Design review of a minibinder against a bacterial non-heme chloroperoxidase

The target was a bacterial non-heme chloroperoxidase, possibly a single domain of it.

Target sequence: MPYLEKTTAQHDADVSIYFEDQGEGQPIILIHGWPLSGAMWEYQVPTLIENGYRVITYDRRGFGKSSRPWNGYDYHTMAEDLNDLIEQLEIEDVILVGFSMGGGELAQYVDTFGTSKIDKLVFMSSIAPYLLKTDDNPSGAPR

Starting binder sequence: MRVRYVRRDEDGFAVSEVLDDDGRVVGKLLANDKGEALSYIDADNAEDAERMLAFINRPELYPKNPDEVVEIPR

A model of the two together, with the target as the first chain:
Amino acid sequence: MPYLEKTTAQHDADVSIYFEDQGEGQPIILIHGWPLSGAMWEYQVPTLIENGYRVITYDRRGFGKSSRPWNGYDYHTMAEDLNDLIEQLEIEDVILVGFSMGGGELAQYVDTFGTSKIDKLVFMSSIAPYLLKTDDNPSGAPR
Amino acid sequence: MRVRYVRRDEDGFAVSEVLDDDGRVVGKLLANDKGEALSYIDADNAEDAERMLAFINRPELYPKNPDEVVEIPR
């Protein structure tokens, strides 16, 4: 199972970030909200892959299959996790999708690391299956 | 940034455009009557990302009528 291994997370504690990377094409990273995990996207991922996207999900530190350090739950540290994932997977031209708290991570990522690797930012107040099937501007995963 | 109502599509979604200060379309807002909303913006509008995030969580502010334009607060 793929993990991003970090030795510099939050004052040198080792942190493992669980991620899944499936499909081919323009990358989309789906960022879960509190208190969920990357598993929240399980019904969206197959549709996105069928539409020609490379789909990445990950479990935020403290959630799902990722490490649960005592500290490091500020937006800046979480945005660093996202950046390390993007760098390790050599991602370019990415669509970043943030649900709820995940939107805060997107805003922090942009503030800290800029937009050079980003195509679009997507913000979701709720997840609805019908939003993921619209081809004009794909819901939950815009083209 | 402003949001301009465009139409309600065949599936019942209210479709609006997100405009920058020069009136250029830089994104979309899709919303339904259940309070579910999705919005995107082009990444070049990074300093407005936090405003858009706050706006999507306030559905009472969305434009609802043809030709209606609303200002995103803050």
């Amino acid at each position: 199972m793929p993990y991003l291994e970090k030795t510099t997370a939050q004052h040198d504690a080792d942190v493992s970030i669980y991620f899944e990377d499936q499909g081919e094409g323009q990358p989309i990273i789906l960022i879960h909200g509190w208190p969920l995990s990357g598993a929240m996207w399980e019904y969206q991922v197959p549709t996105l892959i069928e539409n020609g996207y490379r789909v990445i999900t990950y479990d935020r530190r403290g959630f799902g299959k990722s490490s649960r350090p005592w500290n490091g739950y500020d937006y800046h540290t979480m945005a660093e996790d996202l950046n390390d994932l993007i760098e390790q997977l050599e991602i370019e031209d990415v669509i970043l999708v943030g649900f709820s708290m995940g939107g805060g991570e997107l805003a922090q990522y942009v503030d800290t690391f800029g937009t050079s690797k980003i195509d679009k930012l997507v913000f979701m107040s709720s997840i609805a299956p019908y939003l993921l099937k619209t081809d004009d501007n794909p819901s939950g995963a815009p083209r | 940034m402003r949001v301009r109502y465009v139409r309600r599509d065949e599936d019942g979604f209210a479709v609006s455009e997100v405009l920058d200060d020069d009136g250029r379309v830089v994104g979309k807002l899709l919303a339904n009557d259940k309070g579910e909303a999705l919005s995107y913006i082009d990444a070049d509008n990074a300093e407005d990302a936090e405003r858009m995030l706050a706006f999507i969580n306030r559905p009472e502010l969305y434009p609802k009528n043809p030709d209606e334009v609303v200002e995103i607060p803050r």

All structures and outcomes described here were predicted by computation, and none was measured.

The replacement p.Met52Tyr changed a methionine in the binder's first helix that rested against the target's Phe123. With it, the modelled complex seemed about as tightly bound as the starting design, which remained the current lead. The tyrosine also lay against Phe123, so the ring apparently added little to what methionine had offered.

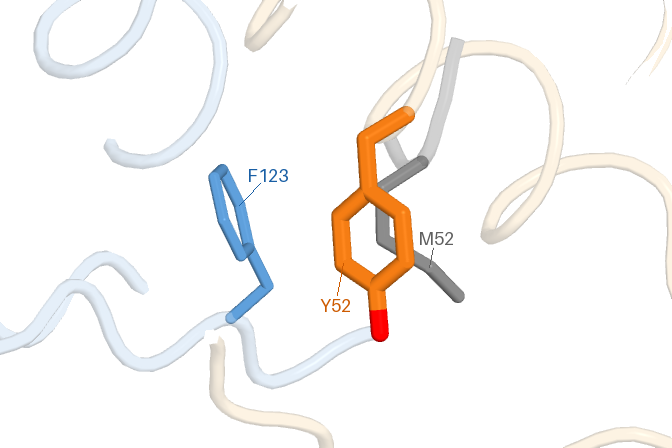
The binder's p.Met52Tyr beside target Phe123, with the old side chain in gray, the new one in orange and the target in blue. Dashes in these pictures mark polar contacts in a single prediction; only those that persist from model to model count as bonds in the text.

In the binder's fourth strand, p.Ser39Phe replaced a serine whose backbone hydrogen-bonded to the backbone of target Phe123. When it was introduced, the predicted complex was tighter, and this variant became the current lead. Phe39 kept the backbone bond and laid its ring against Phe123, probably covering hydrophobic surface that serine could not. Changes elsewhere, including a new salt bridge from binder Asp9 to target Lys133, may also have contributed.

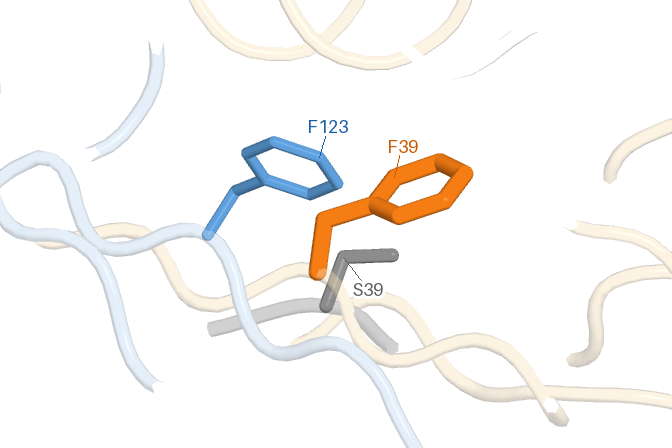
The binder's p.Ser39Phe beside target Phe123.

On the same strand, p.Glu36Asp shortened a glutamate that touched the target's Ser126 and Tyr130. Predicted binding held steady, and the lead kept its glutamate. Aspartate reached both residues, which suggested that the extra length was not needed.

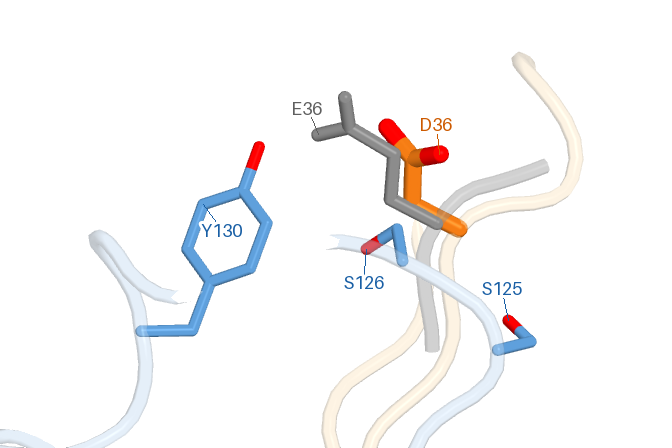
The binder's p.Glu36Asp with target Ser125, Ser126 and Tyr130.

The variant p.Leu38Tyr replaced a fourth-strand leucine that contacted the target's Val122, Met124, Tyr130, Leu131 and Thr134. It was predicted to bind neither more tightly nor more loosely than the current lead and was set aside. Of those partners, tyrosine retained only Met124. The contacts did not explain why that loss carried no clear cost.

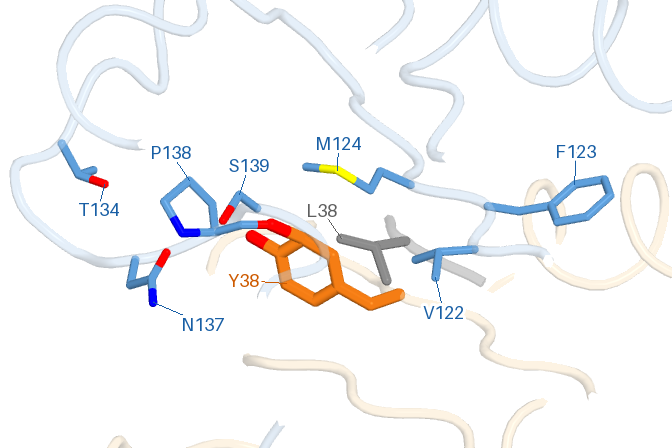
The binder's p.Leu38Tyr among target residues including Val122, Met124 and Thr134.

Next door, p.Ala37Tyr enlarged an alanine that met the target's Ser125 through backbone hydrogen bonds. In the predictions, this variant outperformed the current lead and took its place, carrying Phe39 with it. Tyr37 preserved those bonds and added contact with the target's Phe123, Met124 and Ser125. The ring probably filled space that a methyl group had left open, outweighing losses elsewhere such as the bond from binder Gly35 to Ser125.

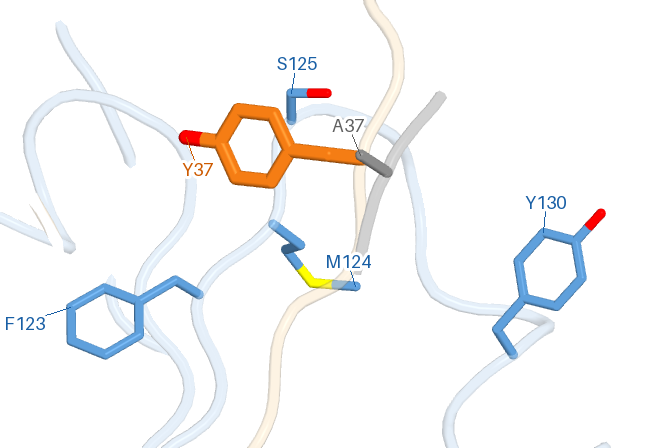
The binder's p.Ala37Tyr with target Phe123, Met124, Ser125 and Tyr130.

The replacement p.Glu36Leu put a hydrophobic residue in place of the glutamate, which in this lead lay against target Ser126. With it, the modelled complex seemed more loosely bound, and the change was dropped. Leucine only grazed the target's Ser125 and Ser126, and binder Leu38 lost contact with target Met124. A nonpolar side chain was probably a poor match for these small polar neighbours.

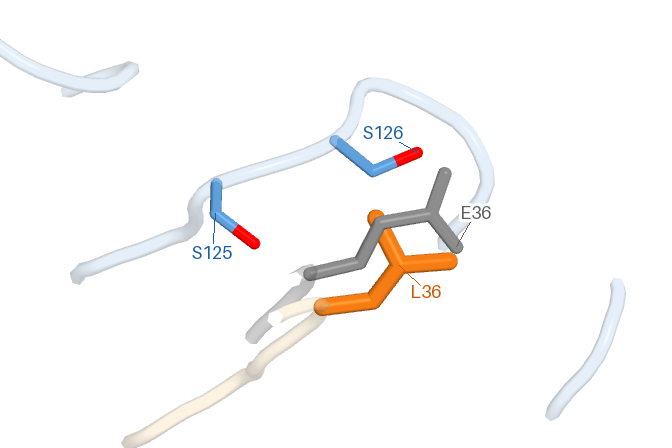
The binder's p.Glu36Leu near target Ser125 and Ser126.

The variant p.Tyr37Val exchanged the ring that covered the target's Phe123, Met124 and Ser125 for a short, branched side chain. When it was introduced, the predicted complex was weaker, so Tyr37 stayed. Valine maintained the backbone pairing with Ser125 but lost the packing and a further hydrogen bond to that serine. Although valine generally suits strands, it seemed, like alanine, too short to cover this patch.

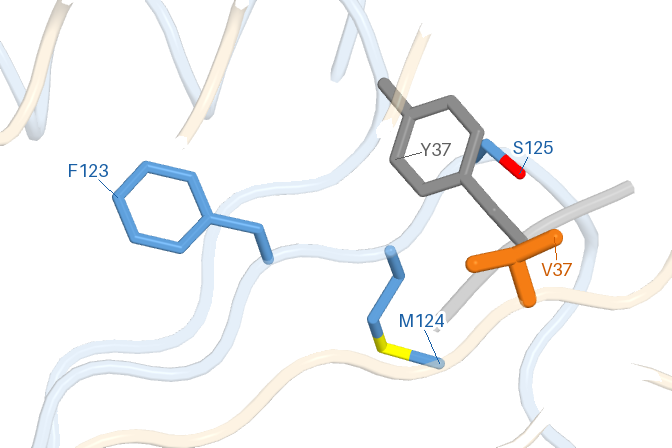
The binder's p.Tyr37Val with target Phe123, Met124 and Ser125.

In the binder's first helix, p.Leu53Asp replaced a leucine that leaned on target Phe123. Computed binding worsened, and the leucine was retained. Aspartate made only marginal contact with the target's Gly103, Gly104, Ala107 and Phe123. The likely cost lay in giving up a hydrophobic contact while placing a charge beside a largely nonpolar surface.

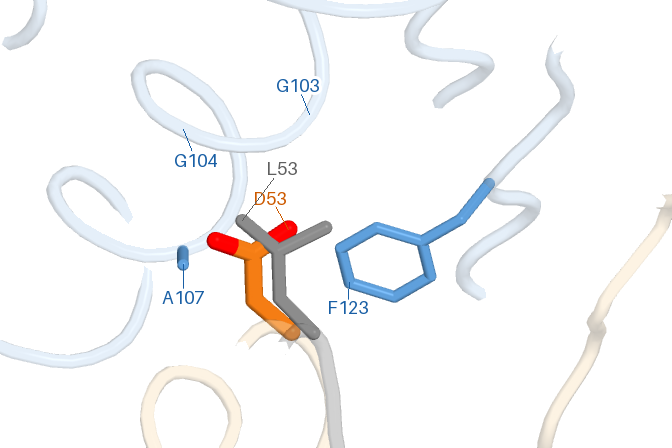
The binder's p.Leu53Asp with target Gly103, Gly104, Ala107 and Phe123.

In the binder's second strand, p.Phe13Pro removed a ring that sat against target Tyr130. The resulting binder was expected to be neither tighter nor looser than the current lead, which stood. Proline touched target Leu131 instead, and the binder shifted on the target, losing the salt bridge from its Asp11 to target Lys133 and the contact from its Leu38 to Tyr130. Those contacts may have been dispensable, although the shift made the replacement itself hard to judge.

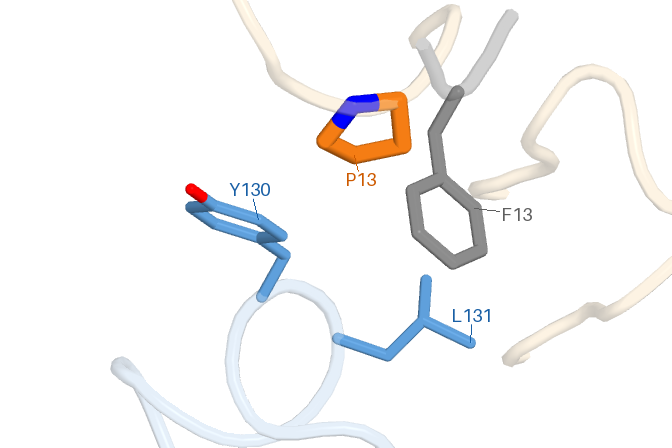
The binder's p.Phe13Pro with target Tyr130 and Leu131.

Back on the fourth strand, p.Tyr40Glu replaced a tyrosine that touched the target's Lys120, Val122 and Pro138. This variant surpassed the current lead in predicted binding and succeeded it, with Tyr37 and Phe39 carried forward. Glu40 gave up Pro138 but still lay along Lys120 and Val122, and it formed a salt bridge with the lysine. Pairing opposite charges while preserving much of the packing was the likely source of the gain.

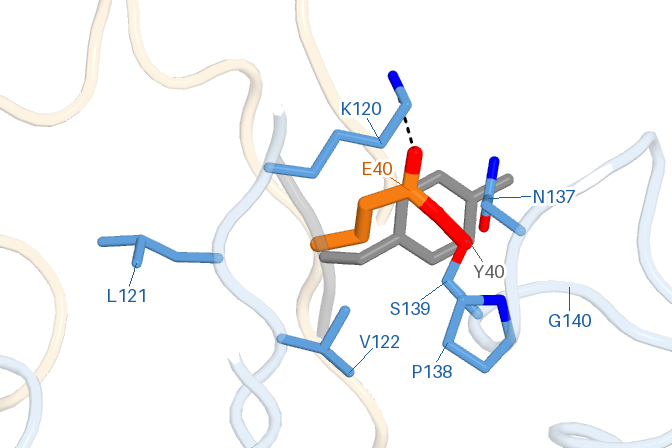
The binder's p.Tyr40Glu among target residues including Lys120, Val122 and Pro138.

The replacement p.Glu36Leu was then made in the new lead, where the glutamate both touched target Ser126 and hydrogen-bonded to it. With leucine there, the modelled complex again seemed more loosely bound, and it was not kept. Leu36 touched Ser126 without the hydrogen bond. Elsewhere, binder Asp9 gained a salt bridge to target Lys133, while binder Glu40 met target Thr134 and came near the like charge of target Asp135. That repulsion may have mattered, but leucine's poor showing in both backgrounds pointed to the loss of polarity at position 36.

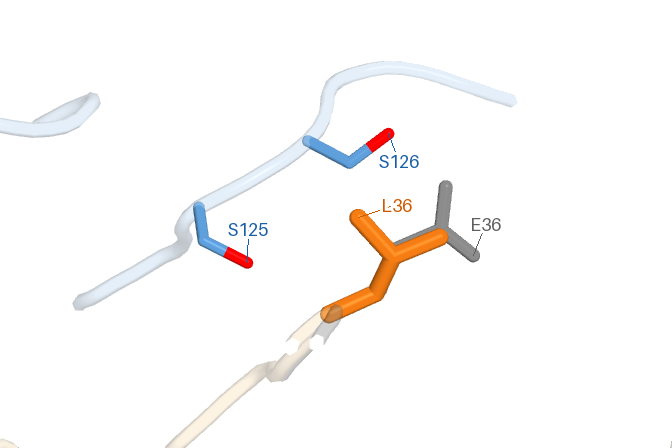
The binder's p.Glu36Leu beside target Ser125 and Ser126.

The variant p.Glu36Asn swapped the same glutamate, with its hydrogen bond to target Ser126, for a shorter neutral amide. When it was introduced, the predicted complex was essentially no different in strength, and the lead was unchanged. Asparagine touched Ser126 without bonding to it, and binder Leu38 picked up target Leu131. Neither the charge nor that particular hydrogen bond therefore appeared essential.

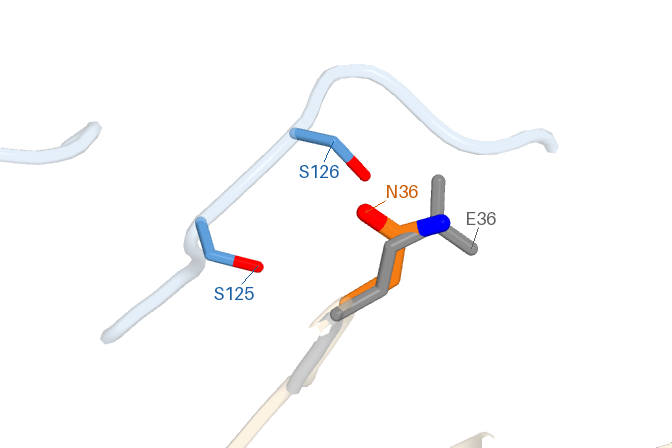
The binder's p.Glu36Asn beside target Ser125 and Ser126.

A still smaller residue came with p.Glu36Ser, again in place of the glutamate that touched and bonded to target Ser126. Predicted binding was steady, and Glu36 remained. Serine made a hydrogen bond to Ser126 but lacked the packing. Taken with aspartate, asparagine and leucine, this suggested that polarity mattered more here than size.

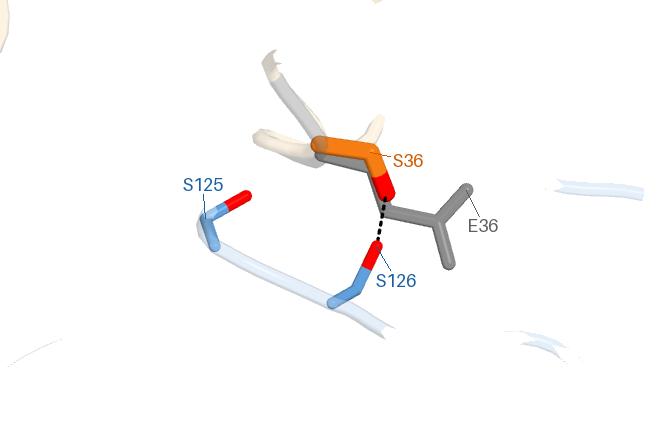
The binder's p.Glu36Ser beside target Ser125 and Ser126.

In a binder loop, p.Asp11Pro replaced an aspartate that rested on target Tyr130 and hydrogen-bonded to it. The change was computed to leave the binder about as tight as the current lead and was not adopted. Proline kept the contact, while binder Asp9 formed a hydrogen bond to Tyr130, possibly making up for the one lost.

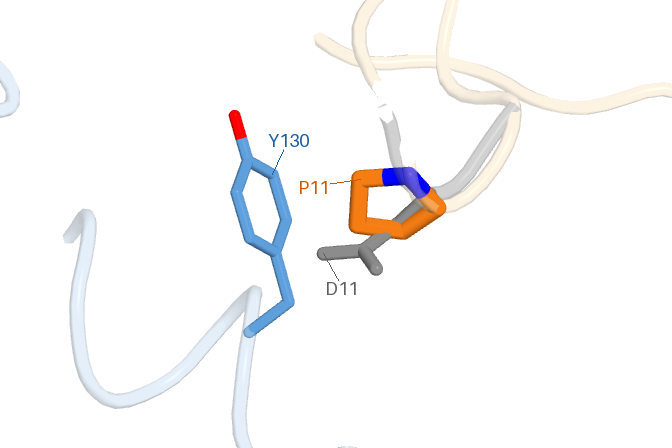
The binder's p.Asp11Pro beside target Tyr130.

The variant p.Phe39Leu altered the fourth-strand residue that met target Phe123 through both its backbone and its ring. It underperformed the current lead in the predictions, so Phe39 stayed. Leucine kept both kinds of contact, but the salt bridge from binder Glu40 to target Lys120 disappeared. New contacts from binder Asp9 to target Lys133 and from binder Leu53 to target Gly103 apparently did not compensate. Since serine had also ranked below phenylalanine, a broad aromatic face probably suited Phe123 better than either alternative.

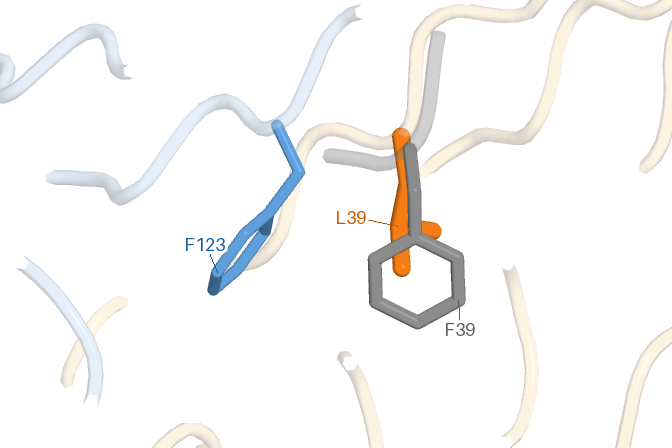
The binder's p.Phe39Leu beside target Phe123.

In the binder's first strand, p.Asp9Arg reversed the charge of an aspartate that only brushed target Tyr130. With it, the modelled complex seemed just as tightly bound, and the lead kept Asp9. Arginine reached target Thr134, but this peripheral position appeared to contribute little with either charge.

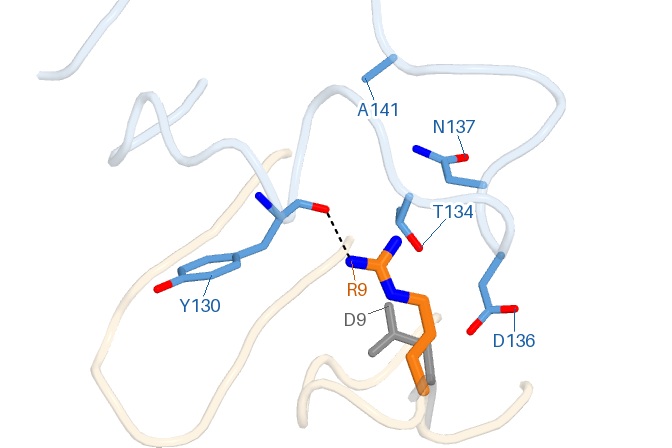
The binder's p.Asp9Arg among target residues including Tyr130, Thr134 and Asp136.

The replacement p.Ile41Phe enlarged a fourth-strand isoleucine whose backbone paired with that of target Leu121. When it was introduced, the predicted complex was weaker, and Ile41 was retained. Phenylalanine kept the pairing and added contact with Leu121, but the surrounding interface rearranged. The binder's Phe39, Ala43 and Ala46 lost their packing against the target's Phe123, Asp119 and Leu121, respectively, while binder Ala43 gained Leu121 and binder Leu53 gained target Ala107. The bulkier ring probably disturbed more useful packing than it supplied.

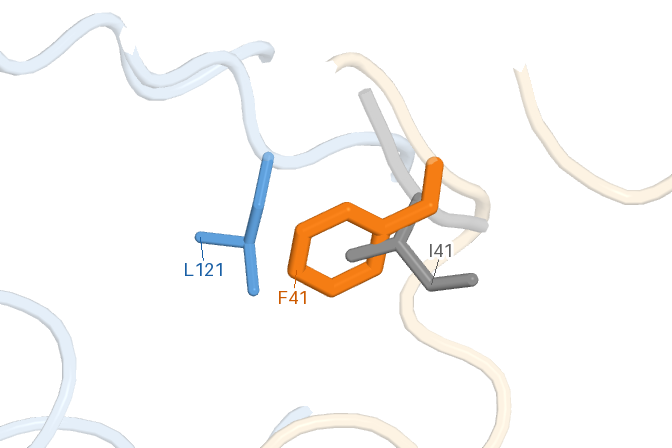
The binder's p.Ile41Phe beside target Leu121.

The best design overall was p.Ala37Tyr + p.Ser39Phe + p.Tyr40Glu. It ranked far above the starting design in predicted binding, and its interface was modelled with confidence.

Final binder sequence: MRVRYVRRDEDGFAVSEVLDDDGRVVGKLLANDKGEYLFEIDADNAEDAERMLAFINRPELYPKNPDEVVEIPR

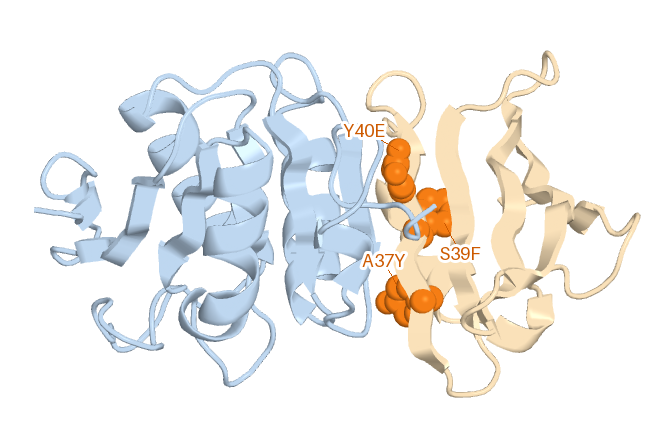
The whole final complex, with the target in pale blue, the binder in pale orange and the side chains of p.Ala37Tyr + p.Ser39Phe + p.Tyr40Glu as orange spheres.

For this target, the predictions favored a binder strand paired along the target's backbone, with binder positions 37, 39 and 41 bonded to the target's Ser125, Phe123 and Leu121, and loop residue Ala43 extending the pairing to target Asp119. On that framework they favored aromatic side chains at 37 and 39, which gathered around target Phe123 together with the binder's helical Leu53 and Ile56. They also favored an acidic residue at 40, joining binder Asp42 at target Lys120. Position 36 did best with a polar residue, charged or neutral, while the replacements tried at binder positions 9, 11, 13, 38 and 52 made little difference.

The choices to avoid in the binder, as far as the predictions went, were leucine at 36, small side chains at 37, serine or leucine in place of the ring at 39, a bulky phenylalanine in place of Ile41, and an aspartate in place of the hydrophobic Leu53.